User: The target is an archaeal DUF5615 domain-containing protein, possibly just one domain of it, and the binder is a nanobody.

Target sequence: MKFKIDENLPFILKKLIEKEGNFEVDSVYYEGLAGITDIRLLEVCFKEKRILITLDTDFITTDQSHYGIIILRSRKQGKNAIRALFTDFLNNFTLEESKKKITIIEPTQIRIRND

Starting nanobody: EVQLVESGGGLVQPGGSLRLSCAASGRLPSDTDKAWYRQAPGKGRELVAGIALYDRTKYADSVKGRFTISRDNAKNTLYLQMNSLRPEDTAVYYCAASRMITVTGLSFNEEYMDYWGQGTLVTVSS

Predicted structure:
């Protein structure tokens, strides 16, 4: 399975994903895609068969084709808060469960839209 | 197109009971979040009761022990049984449904509700 981390996410998420298995992870920042629009980013992820990981809640209502979207919603924007949120998700869910779904991860709840 | 239609509202004396129904048409998965909200005159809309995956439920403190949310997935229908009604329960009651499934937690935020009925008036008066 393949993932793409949005430019505003801490790089530690790549390491956390790689520890879960033999997953390929790239990054909007390291591929020179900084400033890419949401529509274009999701197009790239879909064509590459990558699950997008993002902070952008605009994706919650998308009807655009995707291979999976994980949205991290934290009230606190710090690198440590985002890491903790994602770590807690990985302790209770497999990354395979996010394929072709919109998964919203919040401090006290996880929501899924099956697409 | 999903449509939600409430029924069962009306005038009732304090201490009485009503059962609200919400029939869904169109494609609404049975495992997504459903809820009842209410809005009293001059007040904001508030959660009354919600039901999530595996029939996990949440109630506003003001209705606990008196109201029961339930659903019949075969009929695609949501219910609110209201017992021991009080004048302060007077409001327009709205059925709401989400495209989301809450897997852990139980908050039922309005922002995640995709479909809303037109509402049914419940009046509790002597």
């Amino acid at each position: 399975m393949k993932f793409k981390i949005d430019e505003n996410l801490p790089f530690i998420l790549k390491k956390l994903i790689e520890k879960e298995g033999n997953f390929e992870v790239d990054s909007v920042y390291y591929e020179g895609l900084a400033g890419i629009t949401d529509i274009r980013l999701l197009e790239v992820c879909f064509k590459e068969k990558r699950i997008l990981i993002t902070l952008d809640t605009d994706f919650i209502t998308t009807d655009q084709s995707h291979y999976g979207i994980i949205i991290l919603r934290s009230r606190k924007q710090g690198k440590n808060a985002i890491r903790a949120l994602f770590t807690d998700f990985l302790n209770n869910f497999t990354l395979e469960e996010s394929k072709k779904k919109i998964t919203i991860i919040e401090p006290t709840q996880i929501r899924i839209r099956n697409d | 197109e999903v449509q939600l239609v409430e029924s069962g509202g009306g005038l009732v004396q304090p201490g009485g009971s009503l059962r609200l129904s919400c029939a869904a048409s169109g494609r609404l998965p049975s495992d997504t979040d459903k809820a009842w909200y209410r809005q009293a005159p001059g007040k904001g809309r508030e959660l009354v009761a919600g039901i999530a995956l595996y029939d996990r439920t949440k109630y506003a403190d003001s209705v606990k022990g008196r109201f029961t949310i339930s659903r019949d997935n075969a009929k695609n229908t949501l219910y609110l049984q209201m017992n021991s009604l009080r004048p302060e329960d007077t409001a327009v009651y709205y059925c709401a449904a989400s495209r989301m499934i809450t897997v852990t937690g139980l908050s039922f935020n309005e922002e995640y509700m995709d479909y809303w009925g037109q509402g049914t008036l419940v009046t509790v008066s002597s």

Where does the nanobody sit?

Model: It lies against the target strand running from Ile110 to Asn114 and reaches nearby residues, including Ile60, Asp63, Arg73 and Phe93. The binder's CDR3 makes almost all the contacts, pairing its backbone with target Ile110 and Ile112. Numbering is sequential along each chain, with no antibody scheme. All structures and effects here are computed, not measured. Each trial edits the best design so far, called the parent.

User: What does Arg99→Glu do in the binder's CDR3?

Model: Computed binding goes down. Arg99 forms a salt bridge with target Asp63 and rests against target Arg113, despite their like charges. Glutamate cannot make that bridge and only grazes target Ile112 and Arg113. Binder Asp33 and Thr102 also lose their links to target Arg111.

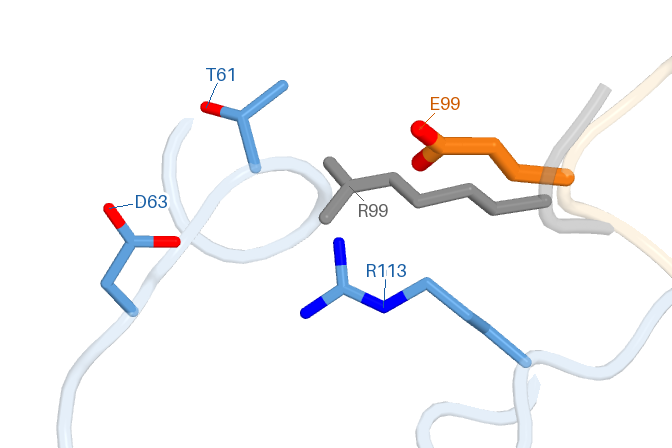
Arg99→Glu is shown near target Thr61, Asp63 and Arg113, with the old side chain gray, the new one orange and target residues blue. Only one of the repeated predictions is pictured each time, with dashes for its possible hydrogen bonds; a bond that most other predictions lack is treated as absent in the text.

User: And the shorter acid, Arg99→Asp?

Model: The predicted effect is negative too. Aspartate gives up the bridge to target Asp63 and hardly reaches target Arg113, so no new charge pair replaces it. The bridge from binder Glu111 to target Arg73 also disappears. Arg99 stays.

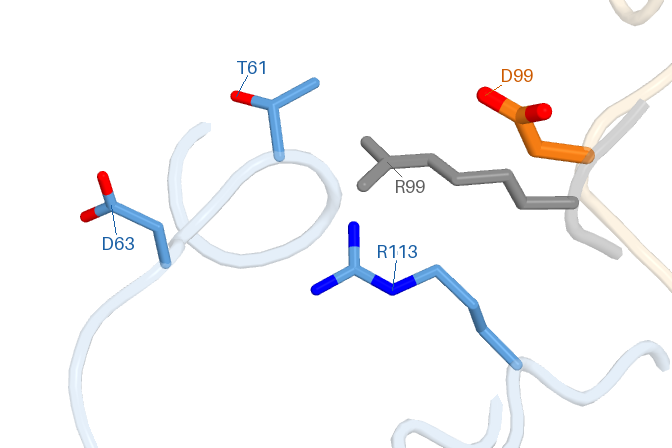
Arg99→Asp is shown with target Thr61, Asp63 and Arg113.

User: What about Thr104→Ile, further along CDR3?

Model: Computed binding goes up, and this becomes the parent. Threonine touches target Phe93 and hydrogen-bonds through its hydroxyl to the backbone of target Ile110. Isoleucine gives up that bond but keeps the backbone pairing, and it nestles against target Asn92, Phe93 and Ile110. Binder Val103 gains packing against Ile110 too. This largely nonpolar patch seems to reward a hydrophobic side chain, even though binder Asp33 loses its bridge to target Arg111.

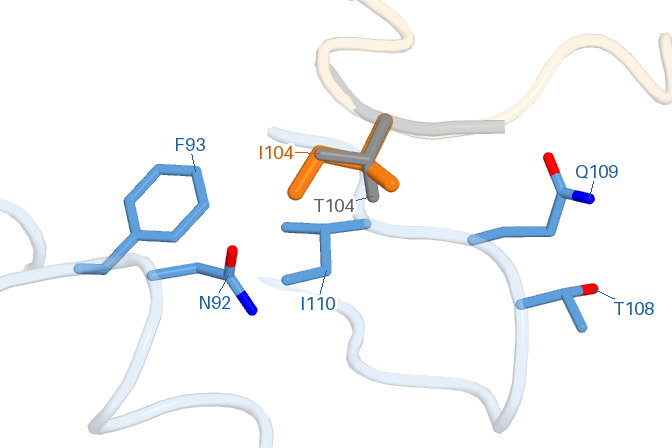
Thr104→Ile is shown among target Asn92, Phe93, Thr108, Gln109 and Ile110.

User: How does Ser107→Tyr fare on that parent?

Model: Its predicted effect is negative. Serine touches target Gln109 and hydrogen-bonds to target Arg111. Tyrosine lies against target Thr108 and Gln109 and makes a backbone hydrogen bond to the latter, but loses the Arg111 bond. The ring may suit this polar spot poorly, though the contacts alone do not settle the cause.

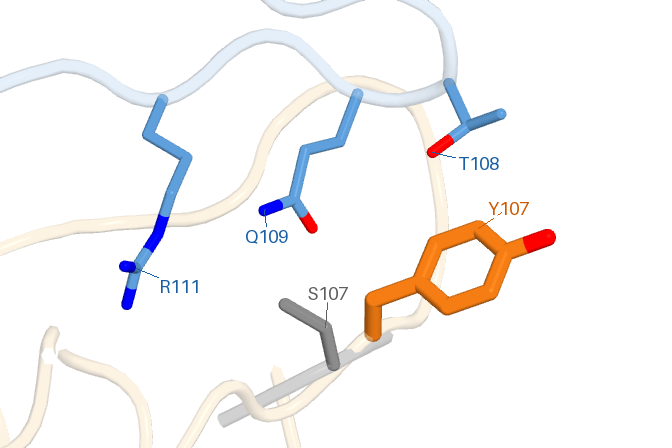
Ser107→Tyr appears beside target Thr108, Gln109 and Arg111.

User: What happens with Thr102→Tyr?

Model: Computed binding goes down sharply. Threonine hydrogen-bonds to target Arg111 from within the CDR3 stretch that pairs with the target strand. With tyrosine, the nanobody cannot be placed reliably, so there are no new contacts to read. A large ring may simply not fit there.

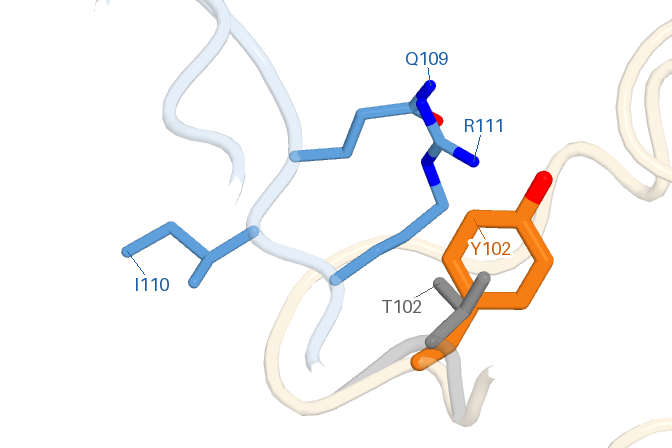
Thr102→Tyr is shown with target Gln109, Ile110 and Arg111.

User: What does Arg99→Lys do?

Model: The predicted effect is negative. Lysine keeps the positive charge, yet misses the bridge to target Asp63 and only brushes target Ile112 and Arg113. Binder Thr102 and Ser107 also lose their hydrogen bonds to target Arg111. Arginine's reach and flat guanidinium group probably matter beyond charge alone.

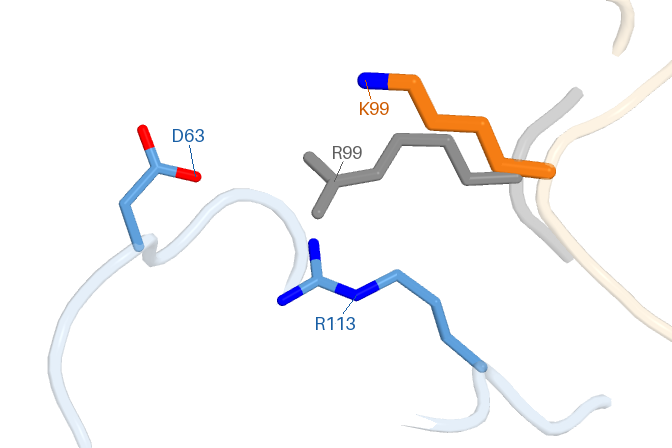
Arg99→Lys is drawn with target Asp63 and Arg113.

User: And Arg99→Trp?

Model: Again, computed binding goes down. Tryptophan cannot form the salt bridge with target Asp63, and although aromatic rings can stack on arginine, this one scarcely meets target Arg113. Binder Ser98 gains a hydrogen bond to target Arg111, but Thr102 and Ser107 lose theirs, and binder Glu111 parts from target Arg73.

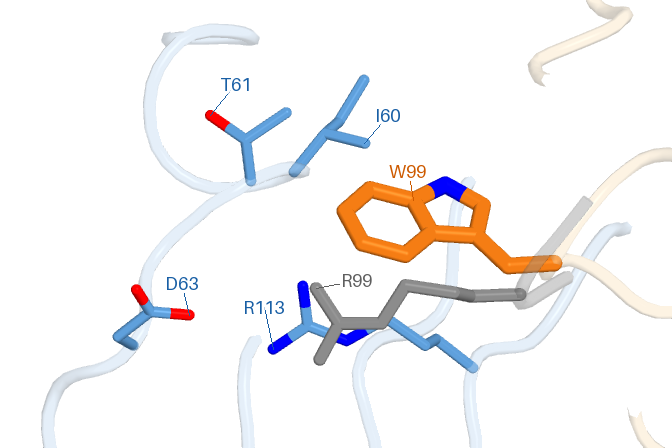
Arg99→Trp appears with target Ile60, Thr61, Asp63 and Arg113.

User: How about Ser107→Asp?

Model: Computed binding is about unchanged, so the parent stays. Aspartate still touches target Gln109 and adds a backbone hydrogen bond to it, while serine's bond to target Arg111 goes. Since tyrosine loses that same bond, its loss alone is unlikely to explain the tyrosine result.

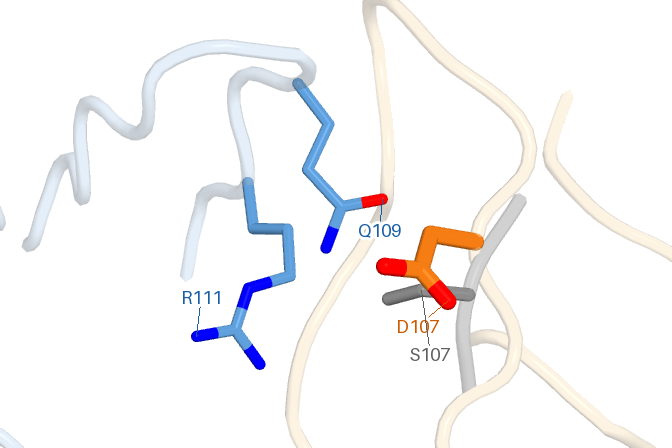
Ser107→Asp is shown beside target Gln109 and Arg111.

User: What does Glu111→Tyr do, late in CDR3?

Model: The predicted effect is neutral, and the edit is not kept. Glutamate bridges to target Arg73 but sits near the like-charged target Glu106. Tyrosine has neither interaction and only skims target Ile60 and Arg73, so the lost attraction and relieved repulsion may cancel. Binder Thr102 also loses its hydrogen bond to target Arg111, suggesting that bond is dispensable.

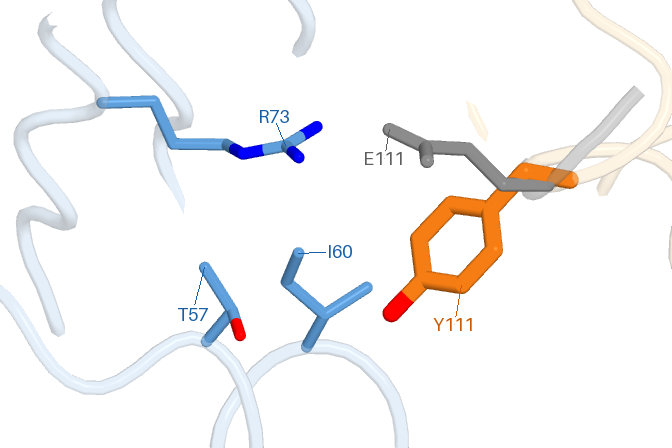
Glu111→Tyr is drawn with target Thr57, Ile60 and Arg73.

User: What about Gly105→Ser?

Model: The predicted effect is strongly negative. Glycine makes only glancing contact with target Thr108 and Gln109, and the serine variant yields no trustworthy model of the complex. Those contacts do not explain the drop. The loop may need a backbone shape that glycine adopts easily, or may lack room for a side chain.

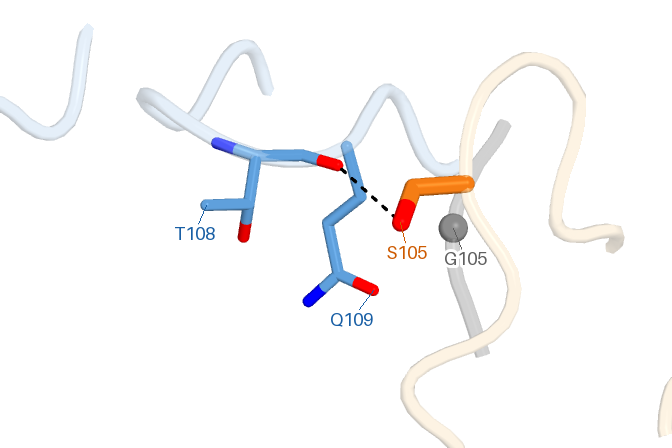
Gly105→Ser appears next to target Thr108 and Gln109.

User: How does Thr102→Phe turn out?

Model: Computed binding goes down steeply. The parent's threonine hydrogen-bonds to target Arg111, whereas phenylalanine, like tyrosine, leaves the nanobody's placement uncertain. The two rings behave alike, which points to their bulk more than to tyrosine's hydroxyl.

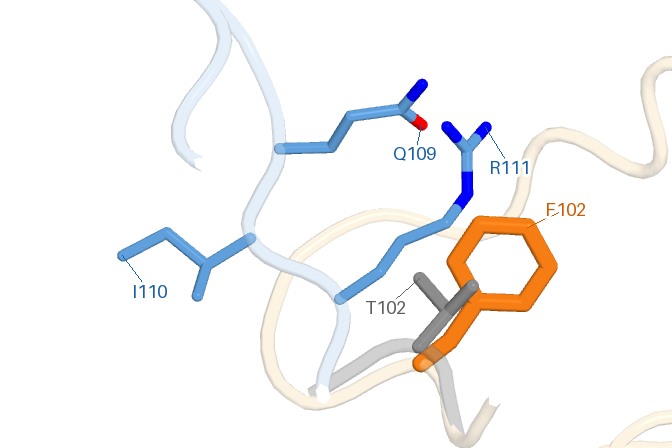
Thr102→Phe is shown with target Gln109, Ile110 and Arg111.

User: And Asn109→Asp, also in CDR3?

Model: The predicted effect is positive, and the edit joins Thr104→Ile in the parent. Asparagine hardly engages target Glu106 or Arg111. Aspartate is nearly the same size, but its charge allows a salt bridge with Arg111. That pairing apparently outweighs both the nearby negative charge of Glu106 and the loss of binder Thr102's hydrogen bond to the same arginine.

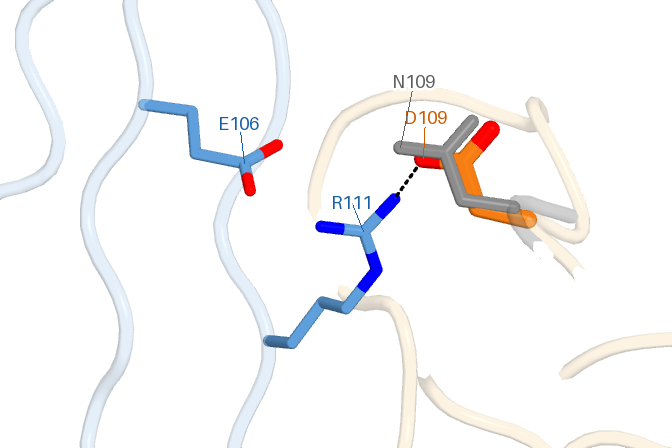
Asn109→Asp is drawn with target Glu106 and Arg111.

User: What does Arg99→Tyr do on this parent?

Model: Computed binding goes down. Tyrosine loses the bridge to target Asp63 and makes only faint contact with target Ile112 and Arg113. Further along the loop, binder Ile104 loses its packing against target Phe93, and binder Leu106 and Ser107 lose hydrogen bonds to target Gln109 and Arg111, respectively.

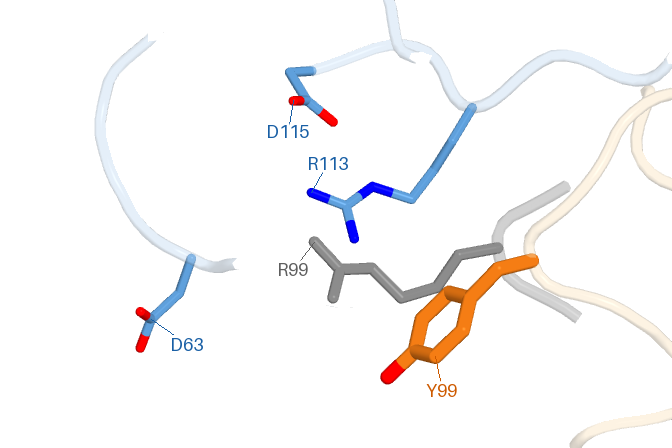
Arg99→Tyr appears with target Asp63, Arg113 and Asp115.

User: What about its neighbor, Met100→Phe?

Model: Computed binding goes up, making this the new parent. Methionine lies against target Ile104, Arg111 and Arg113. Phenylalanine keeps those contacts and also reaches target Ile60, Ile102 and Ile112. Its broad, rigid ring probably fills this isoleucine-rich surface better than the slender methionine does.

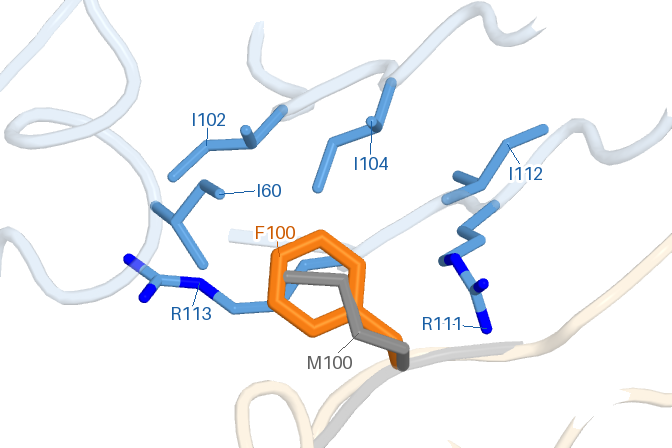
Met100→Phe is shown among target Ile60, Ile102, Ile104, Arg111, Ile112 and Arg113.

User: With Phe100 in place, what does Arg99→Asp do?

Model: The predicted effect is still negative. Aspartate now rests against target Arg113, as arginine does, but lacks the bridge to target Asp63. No other contacts change, which strengthens the inference that this bridge is what favors arginine.

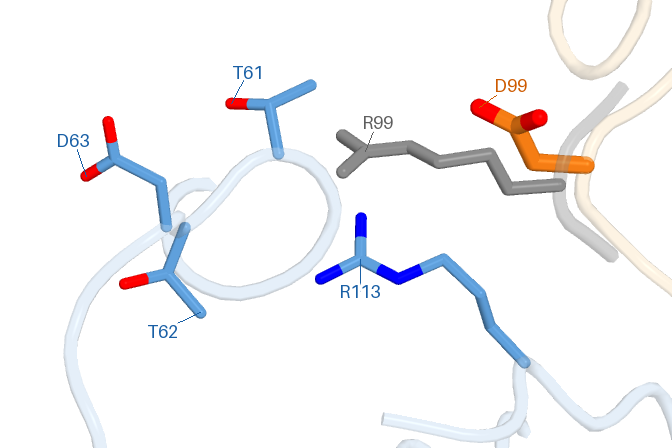
Arg99→Asp is drawn with target Thr61, Thr62, Asp63 and Arg113.

User: And Ile101→Thr?

Model: Computed binding holds about level, and the parent keeps isoleucine. Both residues make the same backbone-to-backbone hydrogen bond with target Ile112, which may be why swapping one beta-branched side chain for another matters little.

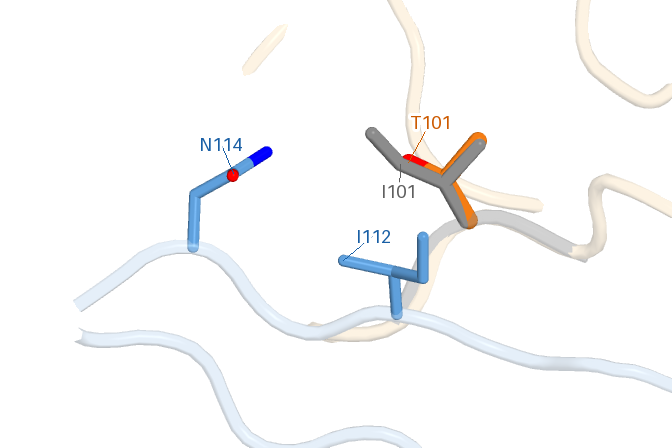
Ile101→Thr appears beside target Ile112 and Asn114.

User: Which design comes out best overall?

Model: The one carrying Met100→Phe, Thr104→Ile and Asn109→Asp, all in CDR3. Its computed binding is far above that of the starting nanobody, and its interface is predicted with confidence.

Final sequence: EVQLVESGGGLVQPGGSLRLSCAASGRLPSDTDKAWYRQAPGKGRELVAGIALYDRTKYADSVKGRFTISRDNAKNTLYLQMNSLRPEDTAVYYCAASRFITVIGLSFDEEYMDYWGQGTLVTVSS

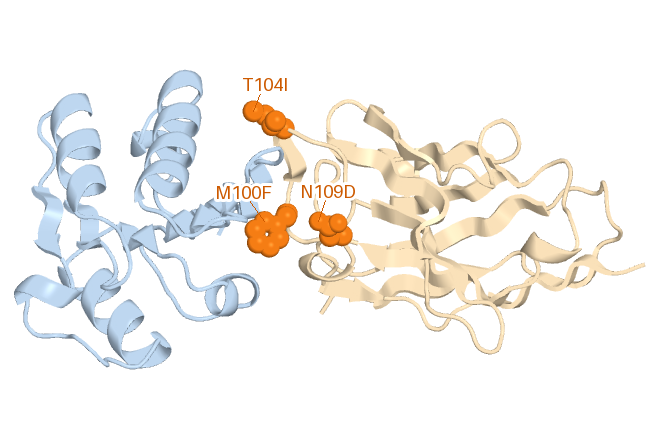
The whole final complex is shown with the target pale blue, the binder pale orange and the side chains that differ from the start as orange spheres.

User: So what does this target want from a binder?

Model: The predictions favor a CDR3 that pairs its backbone with target Ile110 and Ile112 through binder positions 101, 103 and 104, with hydrophobic side chains alongside. Binder Phe100 covers the patch around target Ile60, Ile102 and Ile104, while binder Val103 and Ile104 cover target Phe93 and Ile110.

Around that core, they favor salt bridges from binder Arg99 to target Asp63 and from binder Asp109 to target Arg111. Binder Tyr112 adds packing and hydrogen-bonds to target Arg73 and Glu106, though no trial tests it. The binder tolerates threonine at 101, aspartate at 107 and tyrosine at 111 without predicted gain.

The predictions argue against replacing binder Arg99 with an acid, an aromatic or even lysine, and against tyrosine at 107. Above all, they favor keeping glycine at 105 and a small residue such as threonine, not an aromatic ring, at 102.